# Mutating a nanobody against an acyl carrier protein

The target is an acyl carrier protein from a Lentisphaerota bacterium.

Target sequence: MTLEDKVKQIVVESLHSEESQVKLESSFVNDLGADSLDLAELMMNIEDAFKDHIDDNIPESDAEKFETVGSVVEFLRSKGVPEEVN

Starting nanobody, numbered sequentially like the target: QVQLVESGGGVVQTGDSLMLSCTVSGHTSSIKAMGWFRQTPRKQREFVAAIFTIGGRTIYGNSVKGRFTVSRDNAKNMVYLRMNSLKPEDTAVYFCAVSERILYWMSKEEDYDYWGQGTQVTVSS

The predicted pose of the binder on its target:
Amino acid sequence: MTLEDKVKQIVVESLHSEESQVKLESSFVNDLGADSLDLAELMMNIEDAFKDHIDDNIPESDAEKFETVGSVVEFLRSKGVPEEVN
Amino acid sequence: QVQLVESGGGVVQTGDSLMLSCTVSGHTSSIKAMGWFRQTPRKQREFVAAIFTIGGRTIYGNSVKGRFTVSRDNAKNMVYLRMNSLKPEDTAVYFCAVSERILYWMSKEEDYDYWGQGTQVTVSS
Repeated sequence: MTLEDKVKQIVVESLHSEESQVKLESSFVNDLGADSLDLAELMMNIEDAFKDHIDDNIPESDAEKFETVGSVVEFLRSKGVPEEVN
Repeated sequence: QVQLVESGGGVVQTGDSLMLSCTVSGHTSSIKAMGWFRQTPRKQREFVAAIFTIGGRTIYGNSVKGRFTVSRDNAKNMVYLRMNSLKPEDTAVYFCAVSERILYWMSKEEDYDYWGQGTQVTVSS
């Protein structure tokens, strides 16, 4: 599966969103209705799923910038996550 | 309410190890995170480490990562800070804190709901 597909899957599972609502441009807060607990769970699930590329934790400055699904994908690319994942 | 009592502080030498303990008592069922802060004479309270009740996830301040370890004992409602390779710069009053909230980073004082009185750690040259 692609990196984008994997991130979307994690978003659907973490936020209990409908798959059809989860697009790269989707805002976690404004479009998907995430609260602070939802965002914490999402970021913890991203950290766990990509622990081979994330040294311990997502840096605080990067975590603060996660507004959209696409922002998470871009962060993971910057950590060297390949476009094919499994 | 929730009461926190730190112990284990003292005077040690550069390079020594020390373990701090925090006993958490009272209404503890809603606690989601337990953390350690330290305050130097310059009045800056610095985040040290935290542990989450869910999954045992840990986070560390940059100045202590790799030297300090936070852990907990659920049966005893205790949280610990093991401090290795101590430096004079680690001299501070260390505070235990707990929160009923979860955020991905719990590095700010306002993220925590209950605080202990603090224990002094002094690291001599």

All structures and binding effects described here are computed, and none has been measured.

## Round 1: Y104L + S107T

In the nanobody's CDR3, Y104 rests against target M43, M44, E47, I58 and A63 and hydrogen-bonds to E47 and the I58 backbone. Nearby, S107 hydrogen-bonds to target E60.

Predicted affinity falls sharply, and the model cannot place the variant reliably. Leucine has neither tyrosine's ring nor its hydroxyl, a plausible cause, though threonine's added branch may also contribute. The starting sequence remains the best design so far.

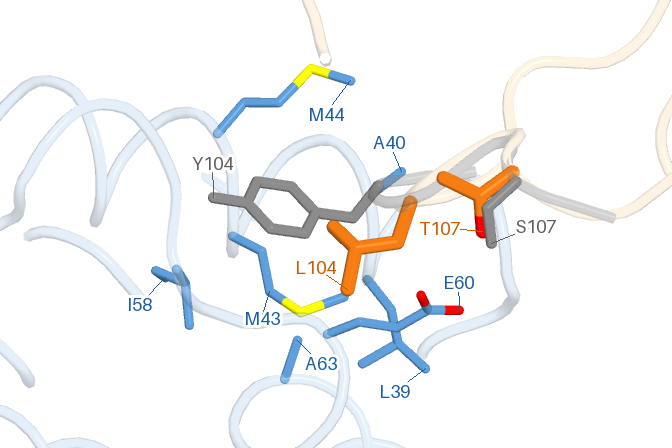
Y104L + S107T laid onto the earlier pose near target M43, M44, I58 and E60, with old side chains gray, new ones orange and target residues blue. In every panel, a dashed line is a polar contact in that particular model; the text counts only contacts that most of the models share.

## Round 2: F52W + S107Y

Both mutations enlarge a nanobody side chain: F52 in CDR2, which lies against target M44, and S107, the hydrogen-bond partner of target E60.

The pair is predicted to impair binding severely and is dropped. No convincing complex emerges. Either larger ring could crowd the interface, but their effects cannot be separated.

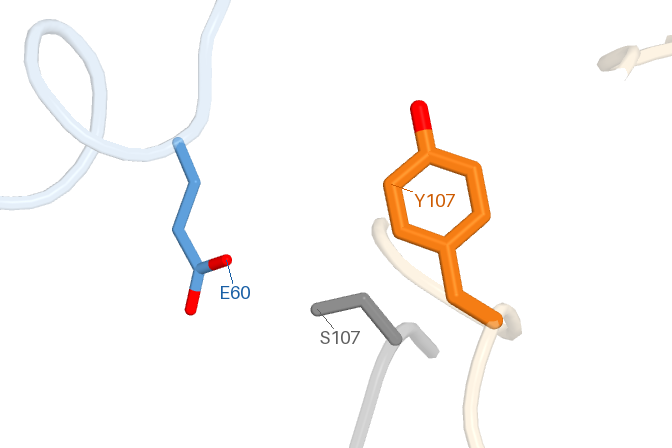
S107Y beside target E60.

## Round 3: I102M

The nanobody's I102, in CDR3, only grazes target S36, L37, A40 and M44.

Methionine is predicted to be tolerated, with essentially no change in binding. It settles against target L37 and M44, as suits a flexible hydrophobic chain, but the closer contact brings no clear benefit. The design keeps I102.

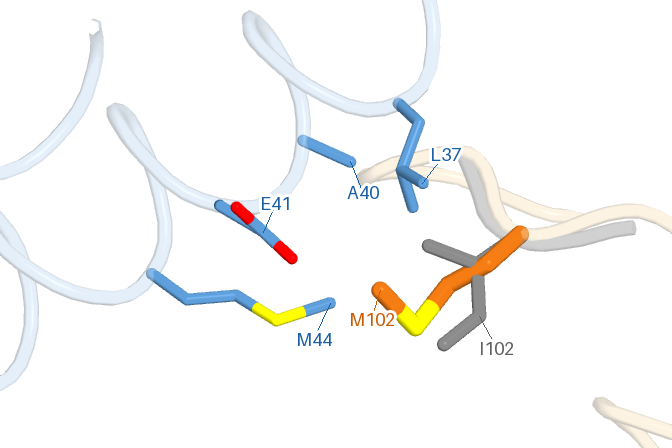
I102M with target L37, A40, E41 and M44.

## Round 4: I54R

I54 sits in the nanobody's CDR2 and makes no lasting contact with the target.

With arginine here, predicted affinity rises. R54 lies along target M44, hydrogen-bonds to N45 and forms a salt bridge with D48. The backbone of nanobody T58 also gains a hydrogen bond to target N57. Arginine probably suits this helix because its long stem can cover methionine while its charged tip reaches the polar residues beyond. This becomes the best design so far.

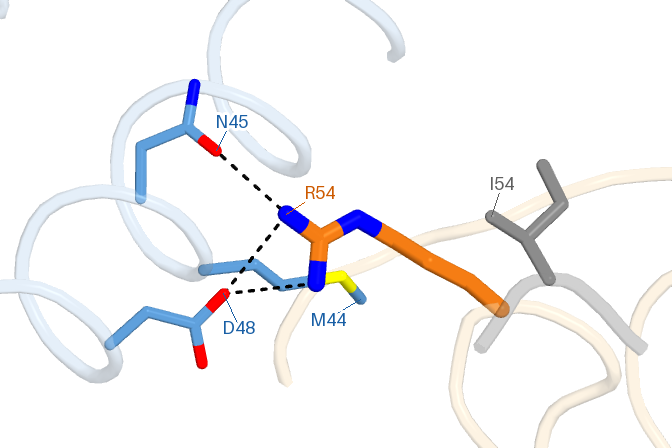
I54R with target M44, N45 and D48.

## Round 5: K32R

K32, in the nanobody's CDR1, has no persistent partner on the target.

The swap is predicted to weaken binding, so lysine stays. R32 finds no partner either, and the salt bridge from nanobody R54 to target D48 disappears. That loss may account for the result, though the contacts do not show how position 32 causes it.

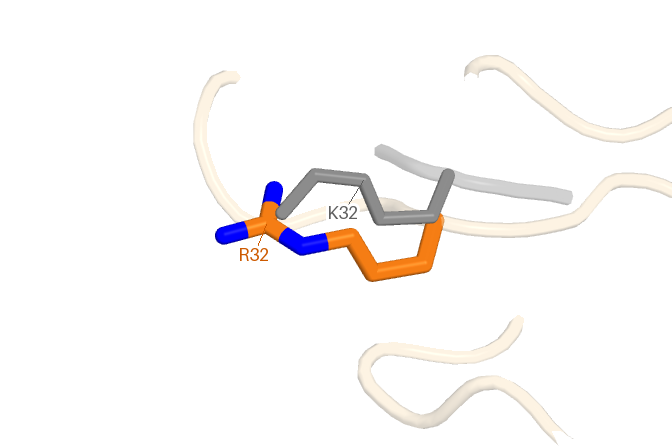
K32R, with no target residue close enough to be drawn.

## Round 6: Y104F

This mutation removes only the hydroxyl of nanobody Y104, the residue that packs among target M43, M44, I58 and A63 and hydrogen-bonds to E47 and the I58 backbone.

The result is a large predicted loss, with no dependable binding pose. Since the ring is preserved, the hydroxyl's hydrogen bonding seems necessary at this otherwise largely hydrophobic site. Tyrosine is retained.

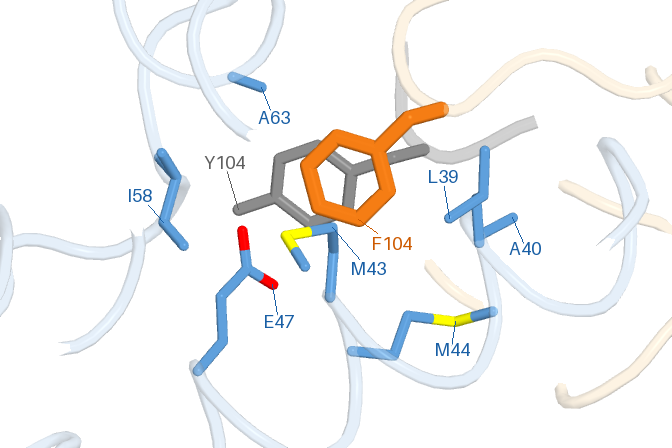
Y104F with target M43, M44, E47, I58 and A63.

## Round 7: R54G + L103P

Nanobody R54 engages target M44, N45 and D48, while L103 in CDR3 just brushes target S36, A40 and M44.

Together the mutations are predicted to be very damaging, and the bound arrangement becomes uncertain. Glycine removes the side chain that made those contacts, and proline could distort the backbone next to nanobody Y104. Either might be enough, and neither is kept.

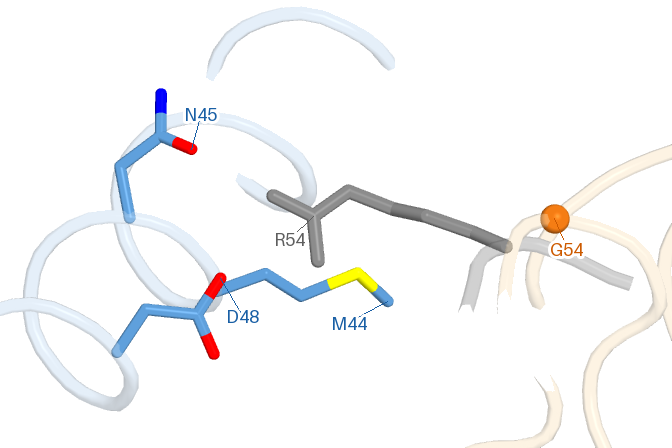
R54G laid onto the earlier pose, with target M44, N45 and D48.

## Round 8: Y104W

Tryptophan replaces nanobody Y104, which fits between target M43, M44, I58 and A63 and hydrogen-bonds to E47 and the I58 backbone.

Predicted affinity falls steeply, and no trustworthy pose is found. Tryptophan can donate a hydrogen bond, but from a different point on a bulkier ring, so it probably cannot reproduce tyrosine's fit. Y104 stays.

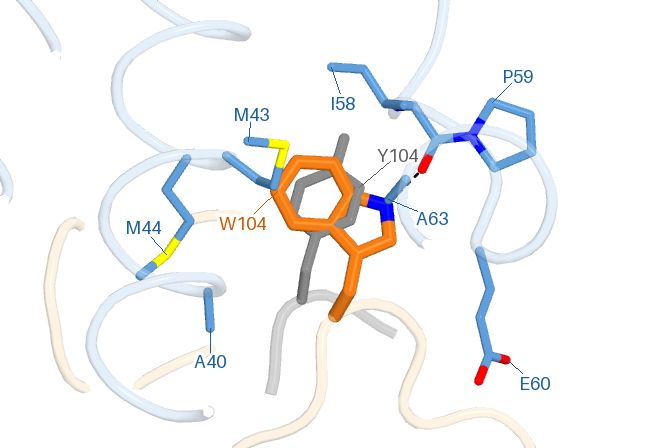
Y104W with target M43, M44, I58, P59 and A63.

## Round 9: R54F + T58Y

Two aromatic residues enter the nanobody's CDR2. They replace R54, which contacts target M44, N45 and D48, and T58, whose backbone hydrogen-bonds to target N57.

A large predicted loss follows, and the pair is discarded. F54 holds no steady contact, Y58 only skims target N57, and nanobody I102 loses its packing on target M44. Phenylalanine cannot replace arginine's polar bonds, although Y58 may share responsibility.

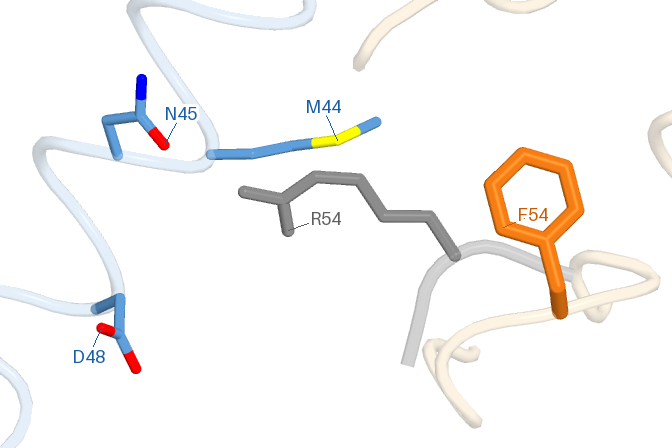
R54F with target M44, N45 and D48.

## Round 10: R57N

In the nanobody's CDR2, R57 leans on target M44 and forms a salt bridge with E47.

Asparagine is predicted to weaken binding greatly, leaving the model without a settled complex. Short and neutral, it probably offers neither the reach to cover the methionine nor the charge to pair with the glutamate. The design keeps R57.

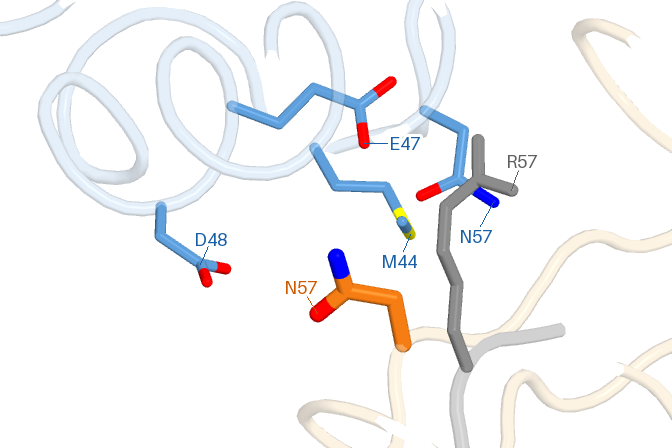
R57N with target M44, E47, D48 and N57.

## Round 11: W105Y

Nanobody W105, in CDR3, hydrogen-bonds to the backbone of target I58 and lies against P59 and E60.

Tyrosine is predicted to impair binding strongly, so tryptophan stays. Y105 itself looks well connected, packing on target M43, I58, E60 and A63 and hydrogen-bonding to the backbone of I58, P59 and E60. Nanobody I102 and Y104 also pick up target L37 and N57, respectively.

However, nanobody R54 loses its salt bridge to target D48, T58 its bond to target N57, and Y104 its contact with target A63. The new contacts may come at the price of shifting the wider interface.

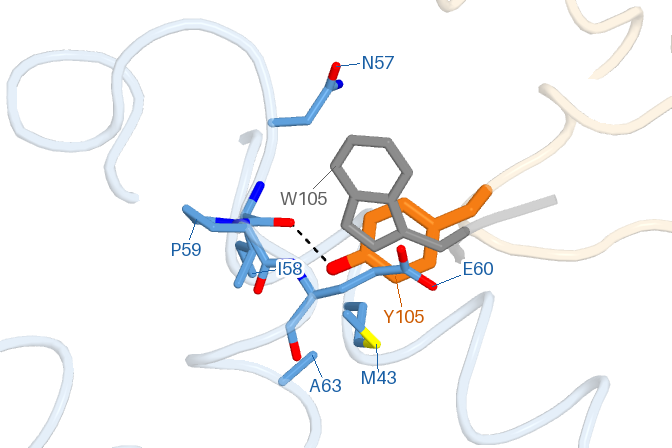
W105Y with target M43, I58, P59, E60 and A63.

## Round 12: R54E

This mutation reverses the charge of nanobody R54, which covers target M44, hydrogen-bonds to N45 and pairs with D48.

Predicted affinity falls a long way, and R54 is retained. E54 makes no stable contact, and nanobody I102 slips off target M44. Besides giving up arginine's interactions, glutamate is likely repelled by target D48.

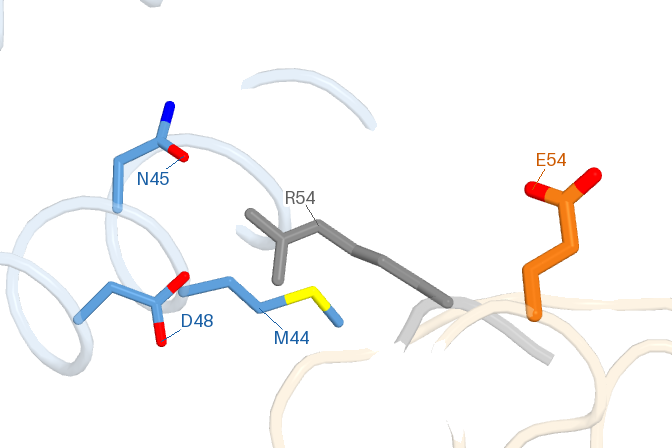
R54E with target M44, N45 and D48.

## Round 13: I102M

The mutation from round 3 returns, now in a nanobody carrying R54, where I102 packs against target M44.

This time it is predicted to improve binding. M102 spreads across target L37, A40, E41 and M44, although nanobody W105 loses touch with target P59. The unbranched chain appears to follow the helix surface better than isoleucine. Given the earlier neutral result, the benefit may depend on how R54 positions the nanobody. I54R + I102M is now the best design so far.

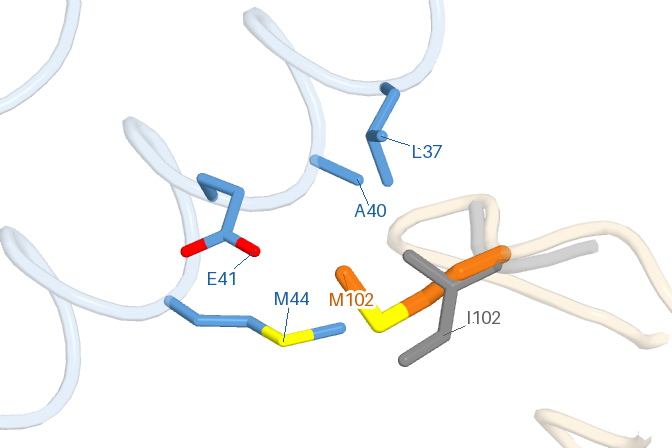
I102M with target L37, A40, E41 and M44.

## Round 14: F52H

Histidine takes the place of nanobody F52, whose ring rests on target M44.

The change is predicted to be highly damaging and yields no credible pose. A smaller, more polar ring is probably a poor cover for methionine, suggesting that this contact needs a hydrophobic surface. F52 stays.

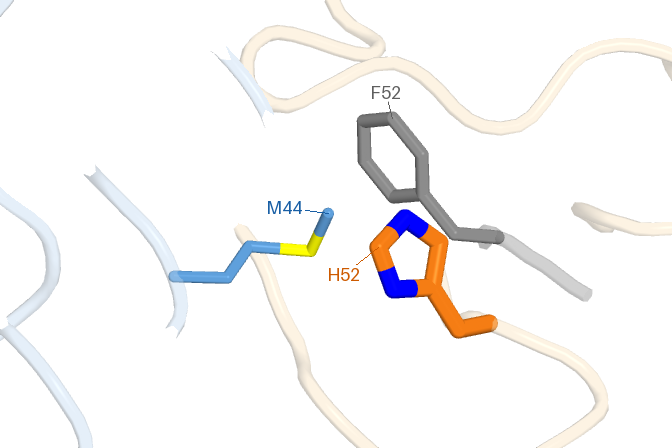
F52H beside target M44.

## Round 15: K32R + S107N

Nanobody K32 has no steady target contact, and S107 hydrogen-bonds to target E60.

The combination is predicted to strengthen binding and joins the best design so far. R32 now packs against target L37, N107 preserves the hydrogen bond to E60, and nanobody K108 gains a salt bridge with that same glutamate.

Better pairing around target E60 and added cover for L37 could both help. Neither mutation can take the credit alone: S107N is not tested separately, and K32R by itself gave a predicted loss before M102 was present.

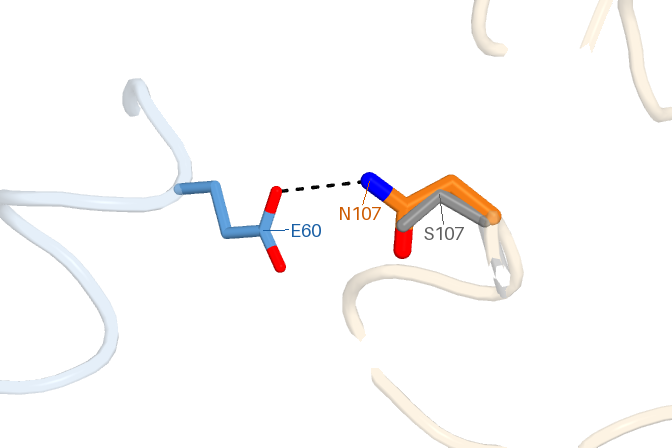
S107N beside target E60.

## Round 16: R57W + L103F

Nanobody R57 contacts target M44 and pairs with E47, while L103 lightly touches target S36, A40 and M44.

Predicted affinity falls substantially, and both mutations are dropped. W57 packs on target M44, E47 and D48 but cannot form the salt bridge. F103 meets target S36, and nanobody W105 regains target P59. Meanwhile nanobody R32 leaves target L37, and R54 loses target M44 and N45. The added bulk may displace these neighbours, though the contribution of each mutation is unresolved.

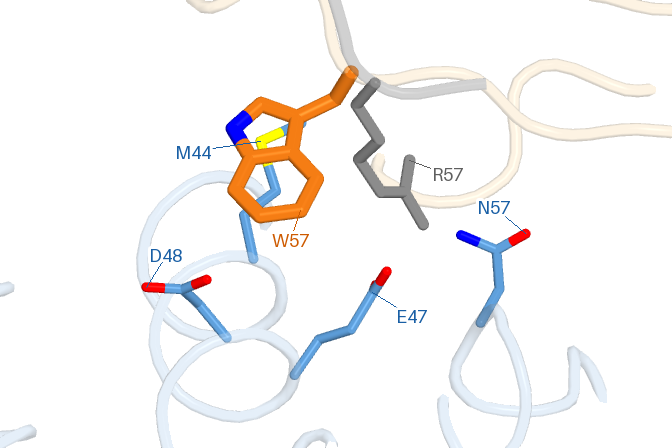
R57W with target M44, E47, D48 and N57.

## Round 17: Y104H

Histidine is tried at nanobody Y104, which contacts target M43, M44 and A63 and hydrogen-bonds to E47 and the I58 backbone.

The predicted loss is large, and the nanobody has no well-defined placement. Histidine is aromatic and polar but probably too short to reach the same partners. As with the other replacements here, the result suggests that the site needs both tyrosine's shape and its hydroxyl position. Y104 is kept.

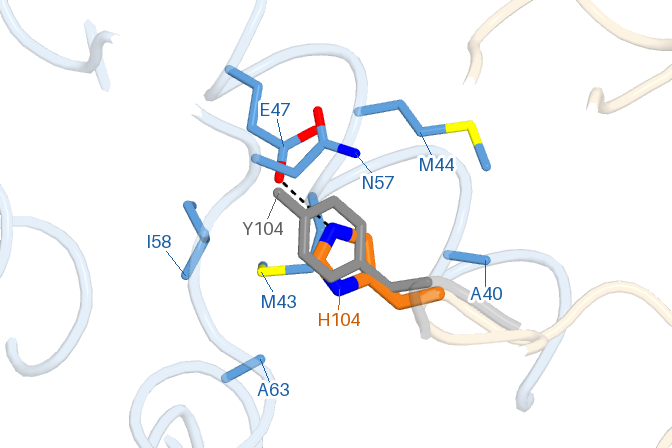
Y104H with target M43, M44, E47, I58 and A63.

## Round 18: R32K + R54K

Both mutations preserve positive charge. Nanobody R32 lies against target L37, and R54 by now forms salt bridges with target E41 and D48 while contacting M44 and N45.

The lysines are predicted to weaken binding, so the arginines remain. K32 loses target L37, and K54 keeps only the bridge to E41. Arginine's broad, flat tip can probably engage more partners than lysine's amine, though the loss cannot be assigned to either position alone.

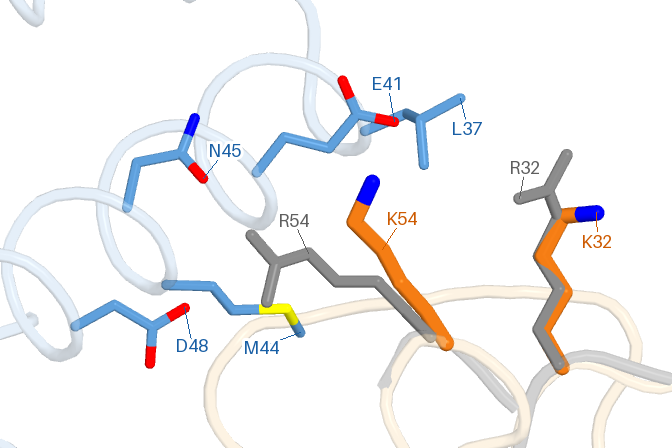
R32K + R54K with target L37, E41, M44, N45 and D48.

## Round 19: R54S

Serine replaces nanobody R54, the partner of target E41, M44, N45 and D48.

This is predicted to impair binding severely and is not carried forward. S54 makes no lasting contact, nanobody R32 loses target L37, and M102 loses target A40. Serine is likely too short to span this surface, and the losses elsewhere suggest that R54 also steadies neighbouring loops against the target.

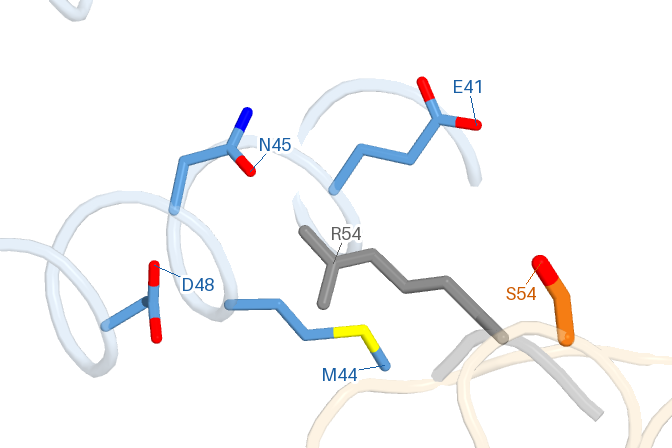
R54S with target E41, M44, N45 and D48.

## The final design

The best design overall carries K32R + I54R + I102M + S107N. Its predicted affinity is far above that of the starting nanobody, and its interface is modelled with confidence.

Final sequence: QVQLVESGGGVVQTGDSLMLSCTVSGHTSSIRAMGWFRQTPRKQREFVAAIFTRGGRTIYGNSVKGRFTVSRDNAKNMVYLRMNSLKPEDTAVYFCAVSERMLYWMNKEEDYDYWGQGTQVTVSS

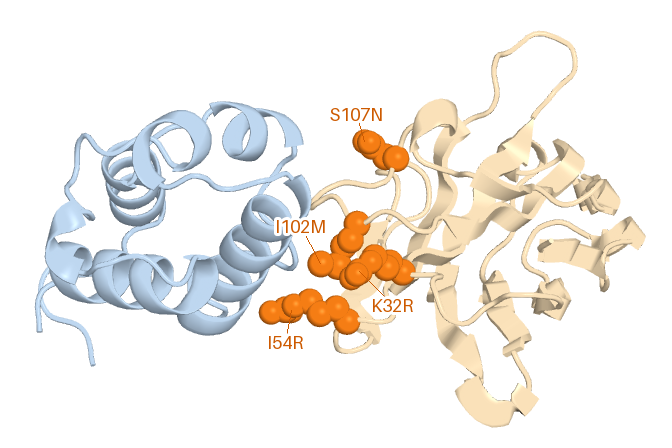
The final complex, with the target pale blue, the nanobody pale orange and the side chains that differ from the start shown as orange spheres.

## What this target wants from a binder

The predictions favor hydrophobic cover for the target helix around M44, bordered by positive charges that meet its acidic residues. Nanobody Y104 is central, combining packing on target M43, M44, I58 and A63 with hydrogen bonds to E47 and the I58 backbone. Phenylalanine at nanobody position 52 covers target M44, and methionine at 102 extends that cover to L37 and A40.

Long, positive side chains are favored in CDR2: R54 for target E41, N45 and D48, and R57 for target E47. Along the neighbouring target loop, the modelled nanobody uses W105 for the I58 backbone and framework K65 for D56, while N107 and K108 meet target E60. N107 and R32, which touches target L37, are supported only as a pair.

The predictions argue against replacing nanobody Y104, even with another aromatic residue, and against histidine at 52, tyrosine at 105, or short, uncharged or acidic residues in place of the CDR2 arginines. They favor added contacts only where the rest of the interface largely holds.